# Substitutions in an antibody Fv against a phage head-tail adaptor

The target was the phage head-tail adaptor from Mahella australiensis.

Target sequence: MYWVVKAMDAIDAMIAATNNLIAENPSKISIHRTEYIEDENGGRKKVEITLPPFSGRLVPSAAKPQMVRDEAGGLVRASWTLIAPPEADIRVGSDVEDTFIVNGQTFKVVGVIYRKWHDQAYAIHAEAEVML

Starting Fv, with heavy (HC) and light (LC) chains each numbered sequentially: VH: QVQLQQSDAELVKPGASVKISCKASGYNIFFEFMHWVKQKPEQGLEWIGYIVPLADLTKYNEKFKGKATLTADKSSSTAYMQLNSLTSEDSAVYFCKMEDGGYWGQGTTLTVSS VL: DIVMTQSQKFMSTSLGNRVSVTCKASQNVDDELAWFQQKPGQSPKTLIYSASNRASGVPDRFTGSGSGTDFTLTINNVQSEDLAEYFCQQSYSEPFTFGGGTKLEIK

Structure prediction before any mutation:
């Protein structure tokens, strides 16, 4: 019996590899989401929720290595990448603000990239900036 | 601006080995499916395999098992292909190619001459 | 292995014409089909992925169509810079095989 090896077989390995990478240095991430939705009168209504937590891994952004000074004059890295499982709910947009806290520092999500193989996601790379 | 830069052309004797590099700039290959392709005028294009550094996963066209070995260096964002036991049939242009965005390296010409 | 056949090895046309390059798979490959352009002395350039999606920066005069076993790359309003060889490749099943190529000449 001869089998055709489908390209989709790699997706499970990639999801497992993402989870293993996160597990090497995990953070518990609870997304705090602020949404602005239209009310009955054409105005804007602010809605805030905190989403169920997930394990993610926060690493310095390779694309934006910029340092900034905090209020105490110390140097901190402004841009970070949050590596998340593909099922995590992380958003960016004009009507939504996602934030999260790691080690007492608040981060704002400024970009979301789905890493895909044959149109199936195996990881999320969320670009985040430190909020000072 | 993703760019794949391959190592220079190689002229080698039969039986030798070579290691061709493919360095990505503007992109982190750790999360990438990096493919390798062989091009000969008579035989066209052949898919050699891919490496995904994140999963430490390699897949090979059966024709190239034992001939090619794919590796990657996460810290330098560089993929490598080693070709062993070279013969004149291995003389070709070799390309690396990213899955995401479909970017190709410029090619590395390998000439195996007795 | 899935055999990809491009029955036309050579094609010749004039500026402004419409040409169609065909590619036939020996087995179903769904929409897992890409088209590449290779100009003389250059590396290939990805034109179409998933049978019909243009890669970034590819002019909309290039269109891909088909699914299953029969695929077509259509070049409308052929320009002088379209002088190239065109290849298909399936990515449905390993090994990911290429077609033999079609060389387009422009009179």
């Amino acid at each position: 019996m001869y089998w055709v090896v489908k390209a989709m077989d790699a997706i499970d390995a990639m999801i497992a590899a993402t989870n293993n990478l996160i597990a090497e240095n995990p953070s518990k991430i609870s997304i705090h989401r602020t949404e602005y939705i239209e009310d009955e009168n054409g105005g804007r209504k602010k809605v805030e929720i905190t989403l169920p937590p997930f394990s993610g891994r926060l690493v310095p952004s390779a694309a934006k290595p910029q340092m900034v000074r905090d209020e105490a004059g110390g140097l901190v890295r402004a841009s970070w990448t949050l590596i998340a499982p593909p099922e995590a709910d992380i958003r960016v947009g004009s009507d939504v603000e996602d934030t999260f806290i790691v080690n007492g520092q608040t981060f704002k999500v400024v970009g979301v990239i789905y890493r895909k193989w044959h149109d199936q996601a195996y990881a999320i790379h969320a670009e985040a900036e430190v909020m000072l | 601006q993703v760019q794949l830069q391959q190592s220079d052309a190689e002229l080698v004797k039969p039986g030798a080995s070579v290691k061709i590099s493919c360095k990505a700039s503007g992109y982190n290959i750790f999360f990438e499916f990096m493919h390798w392709v062989k091009q000969k005028p008579e035989q066209g294009l052949e898919w050699i395999g891919y490496i995904v550094p994140l999963a430490d996963l390699t897949k090979y066209n059966e024709k190239f098992k034992g001939k090619a070995t794919l590796t990657a260096d996460k810290s330098s964002s560089t993929a490598y292909m080693q070709l062993n036991s070279l013969t004149s049939e291995d003389s070709a242009v070799y390309f690396c190619k990213m899955e995401d965005g479909g970017y190709w390296g410029q090619g590395t010409t390998l000439t195996v001459s007795s | 292995d899935i055999v990809m056949t491009q029955s036309q090895k050579f094609m010749s046309t004039s500026l402004g014409n419409r040409v169609s390059v065909t590619c036939k798979a020996s087995q179903n490959v769904d929409d897992e089909l890409a088209w590449f352009q290779q100009k003389p002395g250059q590396s290939p350039k990805t034109l179409i992925y998933s049978a019909s999606n243009r890669a970034s920066g590819v002019p909309d005069r290039f269109t891909g169509s088909g699914s299953g076993t029969d695929f077509t790359l259509t070049i409308n309003n052929v320009q002088s810079e379209d002088l190239a060889e065109y290849f298909c490749q399936q990515s449905y099943s390993e090994p990911f095989t290429f077609g033999g190529g079609t060389k387009l000449e422009i009179k």

Every structure and effect on binding described here was predicted by a model, and none was measured.

## 1. HC 33 and 55

The first variant changed HC phenylalanine 33 to valine and HC alanine 55 to tryptophan. Phe33 lay against target Ala10, Met14, Trp117 and Tyr122, while Ala55 grazed target Ala13, Met14 and Ala17. The pair was predicted to be very harmful. No reliable pose emerged, so either substitution could have been responsible.

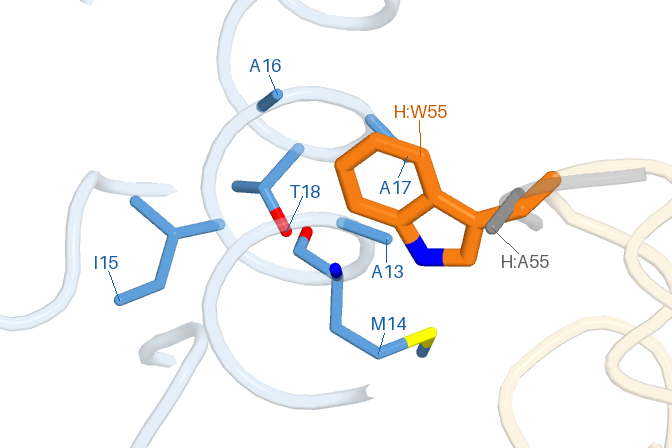
HC alanine 55 (gray) to tryptophan (orange), overlaid on the earlier pose near target Ala13, Met14 and Ala17 (blue). In every panel, a dashed line is a polar contact in that particular model; the text follows the consensus of the predictions, so the two can differ.

## 2. HC 52

HC valine 52 to isoleucine enlarged a side chain resting on target Met14. This was expected to reduce affinity. The model could not place the variant confidently; perhaps the extra carbon lacked room.

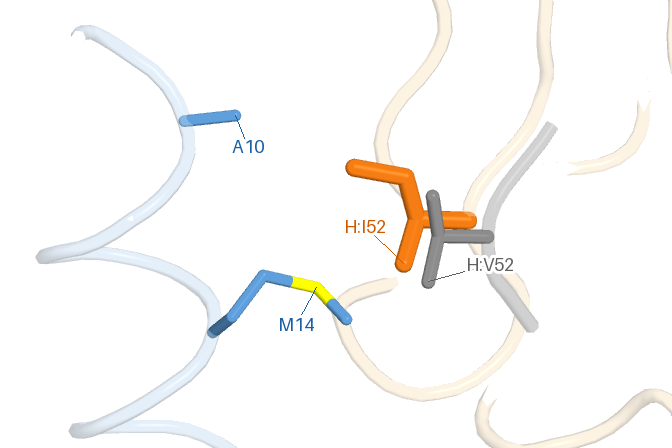
HC valine 52 to isoleucine, with target Ala10 and Met14.

## 3. LC 92

LC tyrosine 92 to aspartate replaced a ring lying against target Lys6, at a position whose backbone hydrogen-bonded to that of target Ala7. The substitution was predicted to be helpful, and this became the best design so far. Asp92 kept the backbone bond and formed a salt bridge with Lys6, suggesting that an opposite charge suited the lysine better. LC Glu94 gained contact with target Val5, while LC Ser93 lost its hydrogen bond there.

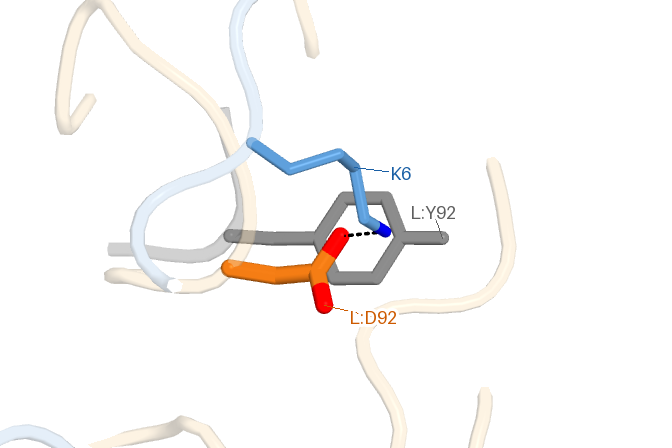
LC tyrosine 92 to aspartate, with target Lys6.

## 4. LC 32 and 93

LC glutamate 32 to aspartate came with LC serine 93 to tyrosine. Glu32 touched and hydrogen-bonded to target His118, and Ser93 only skimmed target Val4 through Ala7. Together they were expected to enhance affinity, and both were carried forward. Asp32 still touched His118, without the hydrogen bond, and Tyr93 settled against Val4 and Lys6. The ring may have covered more of this loop, though its contribution was not isolated.

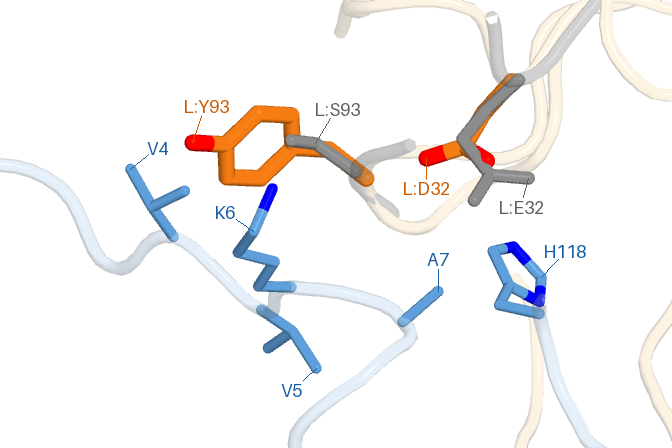
LC serine 93 to tyrosine and glutamate 32 to aspartate, with target Val4, Lys6 and His118.

## 5. HC 33

HC phenylalanine 33 to tyrosine added a hydroxyl to a ring contacting target Met14, Trp117 and Tyr122. A much weaker binder was expected. With no dependable pose, the cause was uncertain, but a hydroxyl may have fitted poorly among these largely nonpolar neighbors.

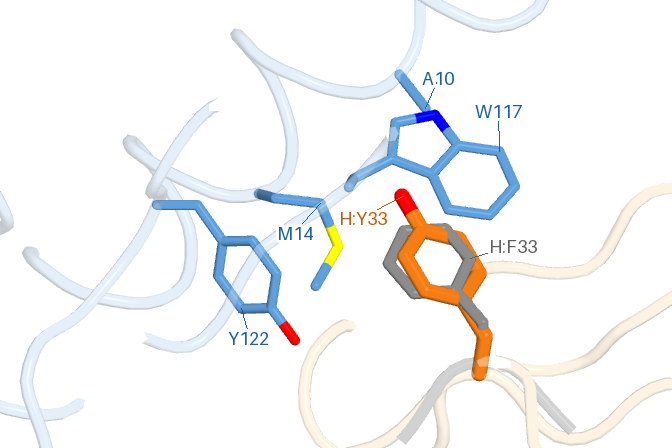
HC phenylalanine 33 to tyrosine, overlaid on the earlier pose near target Met14, Trp117 and Tyr122.

## 6. LC 91 and 96

This variant combined LC serine 91 to asparagine with LC phenylalanine 96 to tryptophan. Ser91 hydrogen-bonded to target His118 through backbone and side chain, and Phe96 touched target Ala7 and Trp117. The combination was predicted to be highly damaging. Asn91 still met His118 but kept only the backbone bond, Trp96 lost Ala7, and LC Asp32 lost His118. Either larger side chain might have disturbed the fit.

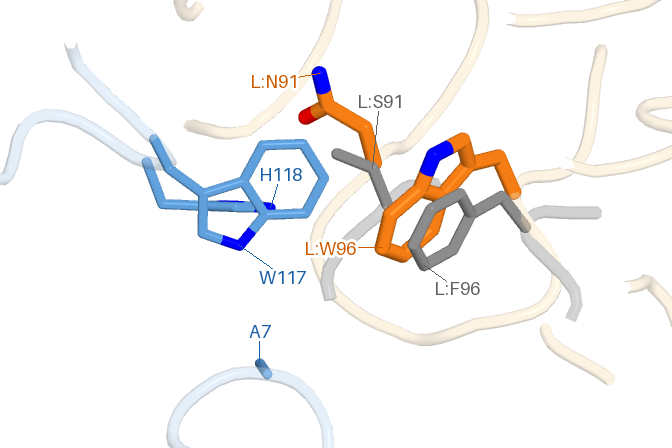
LC phenylalanine 96 to tryptophan and serine 91 to asparagine, with target Ala7, Trp117 and His118.

## 7. HC 31

HC phenylalanine 31 to isoleucine removed a ring touching target Leu21, Ile83 and His125, where the binder's backbone hydrogen-bonded to target Arg115 and Tyr122. Affinity was expected to fall sharply. Ile31 retained those bonds and His125 but lost Leu21 and Ile83, and HC Tyr27 stopped lying against Arg115. Being hydrophobic was apparently insufficient without the ring's reach.

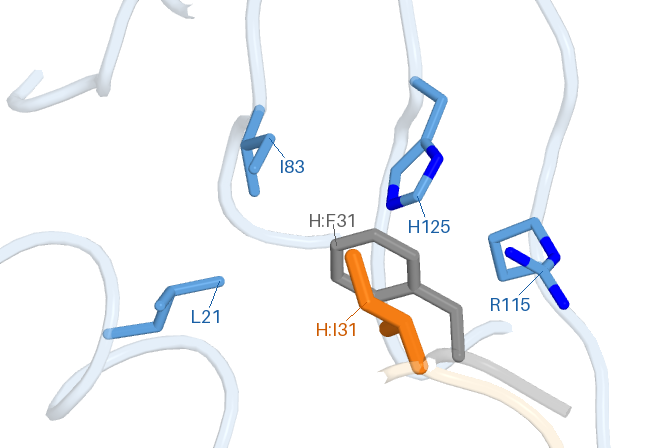
HC phenylalanine 31 to isoleucine, with target Leu21, Ile83, Arg115 and His125.

## 8. HC 52

HC valine 52 to leucine altered the side chain beside target Met14. The prediction was that this would be very harmful. No trustworthy pose was found, but as isoleucine had also fared poorly, the space probably suited nothing much larger than valine.

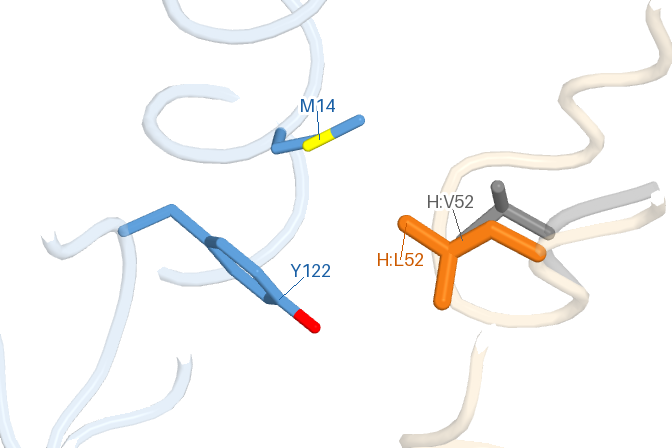
HC valine 52 to leucine, with target Met14 and Tyr122.

## 9. LC 32 and 92

LC aspartate 32 to tyrosine was paired with LC aspartate 92 to phenylalanine. Asp32 touched target His118, and Asp92 formed the salt bridge with target Lys6. The variant was expected to be a weaker binder. Tyr32 reached target Met8 as well as His118, but Phe92 kept only the backbone bond to target Ala7, and HC Tyr27 lost its packing with target Arg115. The missing salt bridge plausibly outweighed the added contact.

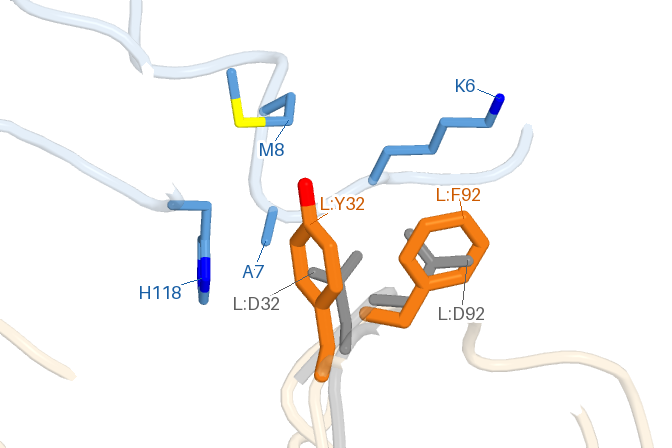
LC aspartate 92 to phenylalanine and aspartate 32 to tyrosine, with target Lys6, Met8 and His118.

## 10. HC 55

HC alanine 55 to tryptophan was now made alone, where alanine brushed target Ala13, Met14 and Ala17. It was predicted to be severely damaging. The pose was again unresolved, possibly because the bulky ring crowded the target helix. This substitution could therefore have accounted for the first variant's outcome by itself.

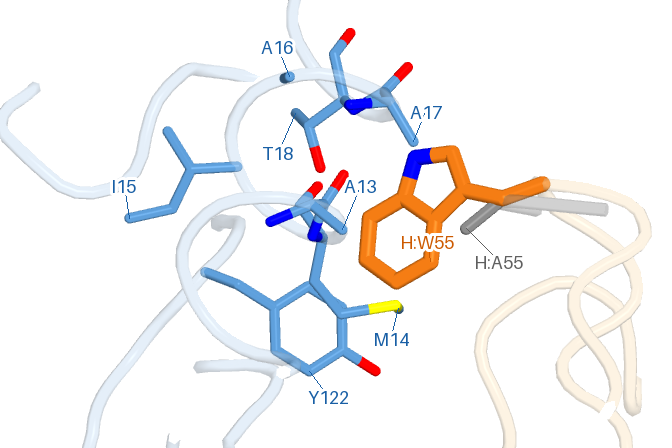
HC alanine 55 to tryptophan, overlaid on the earlier pose near target Ala13, Met14 and Ala17.

## 11. HC 30 and LC 30

HC phenylalanine 30 to leucine accompanied LC aspartate 30 to glutamate. Phe30 touched target Leu21, and Asp30 formed a salt bridge with target Lys6. The pair was predicted to be harmless but no improvement, and was not kept. Glu30 preserved the bridge, while Leu30 made no lasting contact, suggesting that Phe30 was dispensable. HC Phe31 gained target Ala123, and HC Tyr27 lost its packing with target Arg115.

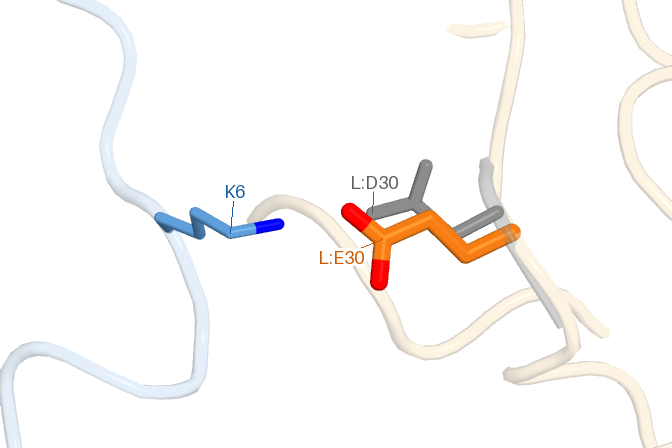
LC aspartate 30 to glutamate, with target Lys6.

## 12. LC 27 and 96

LC glutamine 27 to methionine was joined by LC phenylalanine 96 to tryptophan. Gln27 had no consistent target contact, whereas Phe96 met target Ala7 and Trp117. A large reduction in affinity was expected. Met27 stayed clear of the target, Trp96 kept both neighbors, and HC Phe33 gained target Ala10, so the contacts explained little. However, LC Asp32 lost target His118 in both Trp96 variants, making tryptophan the likelier cause.

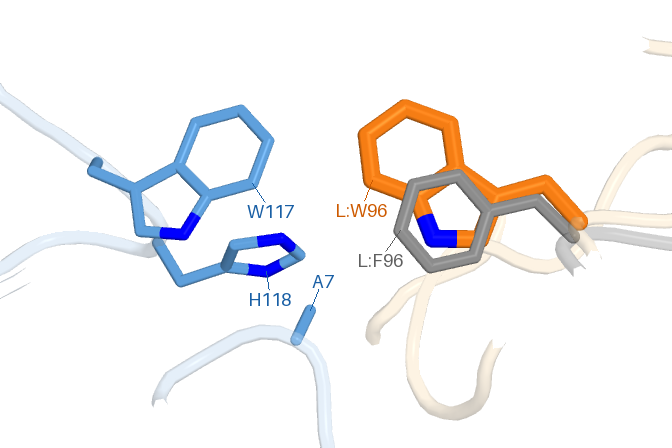
LC phenylalanine 96 to tryptophan, with target Ala7, Trp117 and His118.

## 13. HC 33 and 57

HC phenylalanine 33 to tyrosine was combined with HC leucine 57 to asparagine. Phe33 contacted target Met14, Trp117 and Tyr122, and Leu57 lightly touched target Ala10. This was predicted to be strongly harmful. The model found no convincing pose, as with Tyr33 alone, so the effect of Asn57 remained unknown.

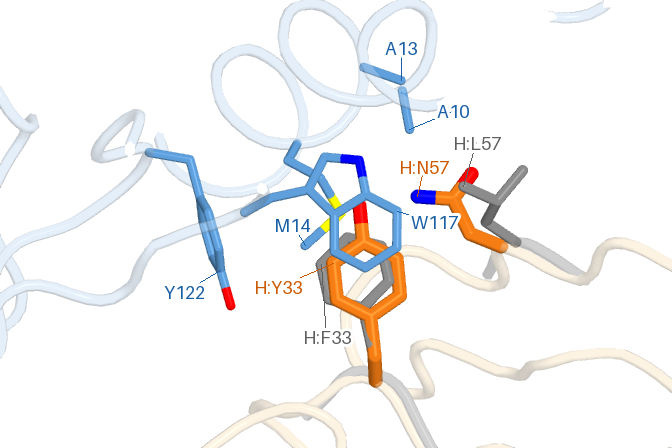
HC phenylalanine 33 to tyrosine and leucine 57 to asparagine, overlaid on the earlier pose near target Ala10, Met14 and Trp117.

## 14. HC 31 and LC 92

HC phenylalanine 31 to glutamine came with LC aspartate 92 to valine. Phe31 lay against target Leu21, Ile83 and His125, and Asp92 paired with target Lys6. The variant was expected to be a far weaker binder. Gln31 hydrogen-bonded to His125 but lost the ring's contacts and the backbone bond to target Arg115, while Val92 lost the salt bridge. HC Tyr27 and LC Asp32 also lost packing with target Arg115 and His118, respectively. Both substitutions may have contributed.

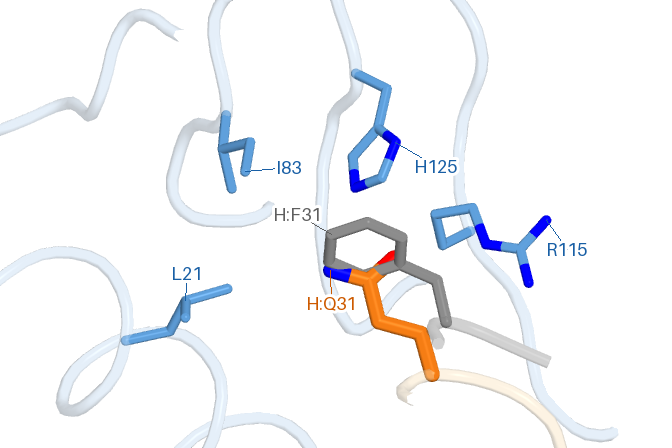
HC phenylalanine 31 to glutamine, with target Leu21, Ile83, Arg115 and His125.

## 15. HC 33 and 54

HC phenylalanine 33 to methionine was made alongside HC leucine 54 to phenylalanine. Phe33 touched target Met14, Trp117 and Tyr122, and Leu54 touched target Ala17 and Leu21. The pair was predicted to be highly advantageous, giving a new best design so far. Met33 kept only Trp117, Phe54 lay against Ala17 and Tyr122, and HC Leu57 now met Met14. HC Tyr27 and Phe30 lost their contacts with target Arg115 and Leu21. Flexible methionine and a ring at 54 may have let the nonpolar surfaces fit more closely, but neither was tested alone.

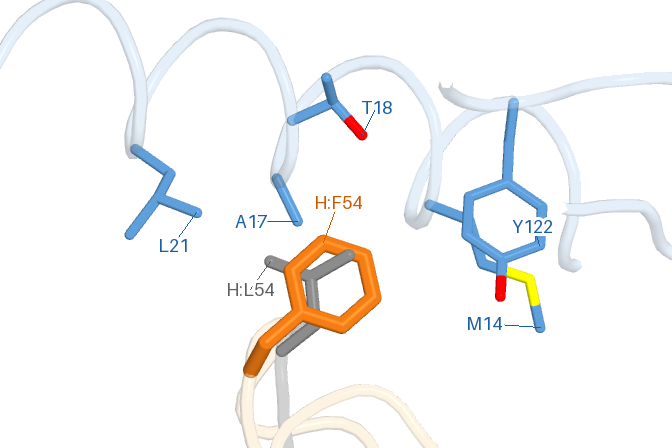
HC leucine 54 to phenylalanine, with target Met14, Ala17, Leu21 and Tyr122.

## 16. LC 30 and 91

LC aspartate 30 to tyrosine was paired with LC serine 91 to tyrosine. Asp30 now only grazed target Lys6, and the Ser91 backbone hydrogen-bonded to target His118. These substitutions were expected to reduce affinity and were not kept. Tyr30 remained marginal, while Tyr91 kept the bond and leaned on His118. The contacts did not explain the decline, though lost charge near Lys6 or crowding at 91 was possible.

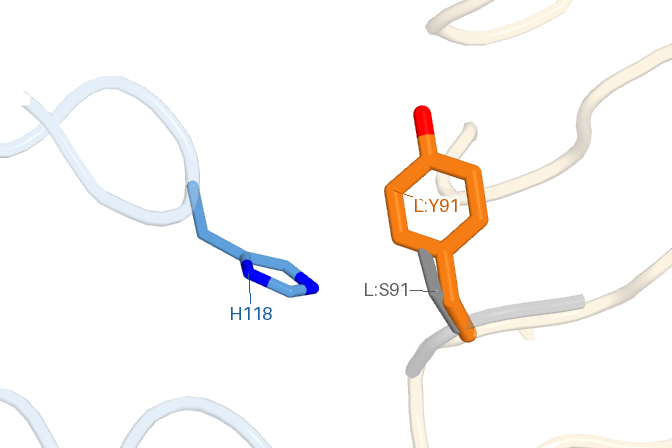
LC serine 91 to tyrosine, with target His118.

## What the predictions favored

Variant 15 was the best overall, with a confidently modelled interface and much stronger predicted binding than the start. It carried HC Met33 and Phe54, and LC Asp32, Asp92 and Tyr93.

Final sequence: VH: QVQLQQSDAELVKPGASVKISCKASGYNIFFEMMHWVKQKPEQGLEWIGYIVPFADLTKYNEKFKGKATLTADKSSSTAYMQLNSLTSEDSAVYFCKMEDGGYWGQGTTLTVSS VL: DIVMTQSQKFMSTSLGNRVSVTCKASQNVDDDLAWFQQKPGQSPKTLIYSASNRASGVPDRFTGSGSGTDFTLTINNVQSEDLAEYFCQQSDYEPFTFGGGTKLEIK

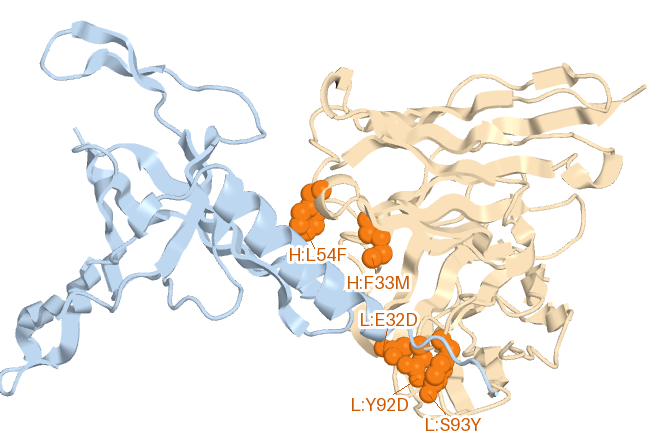
The final complex, with the target pale blue, the binder pale orange and the substituted side chains as orange spheres.

The predictions favored nonpolar side chains of the right shape on the HC: Phe31 against target Leu21, Ile83 and His125, and the pairing of Met33 against target Trp117 with Phe54 against target Ala17 and Tyr122. Acidic residues met the target's positive charges, with LC Asp92 at Lys6 and the unvaried HC Glu32 and Asp100 at Arg115. LC Asp32 and Tyr93 were favored together, at target His118 and the Val4 to Lys6 loop, while LC Phe96 lay against target Ala7 and Trp117.

The predictions argued against enlarging HC Val52, placing tryptophan at HC 55 or tyrosine at HC 33, and removing the ring at HC 31. Less certainly, since these came only in pairs, they disfavored larger side chains at LC 91 and 96 and loss of the charge at LC 92.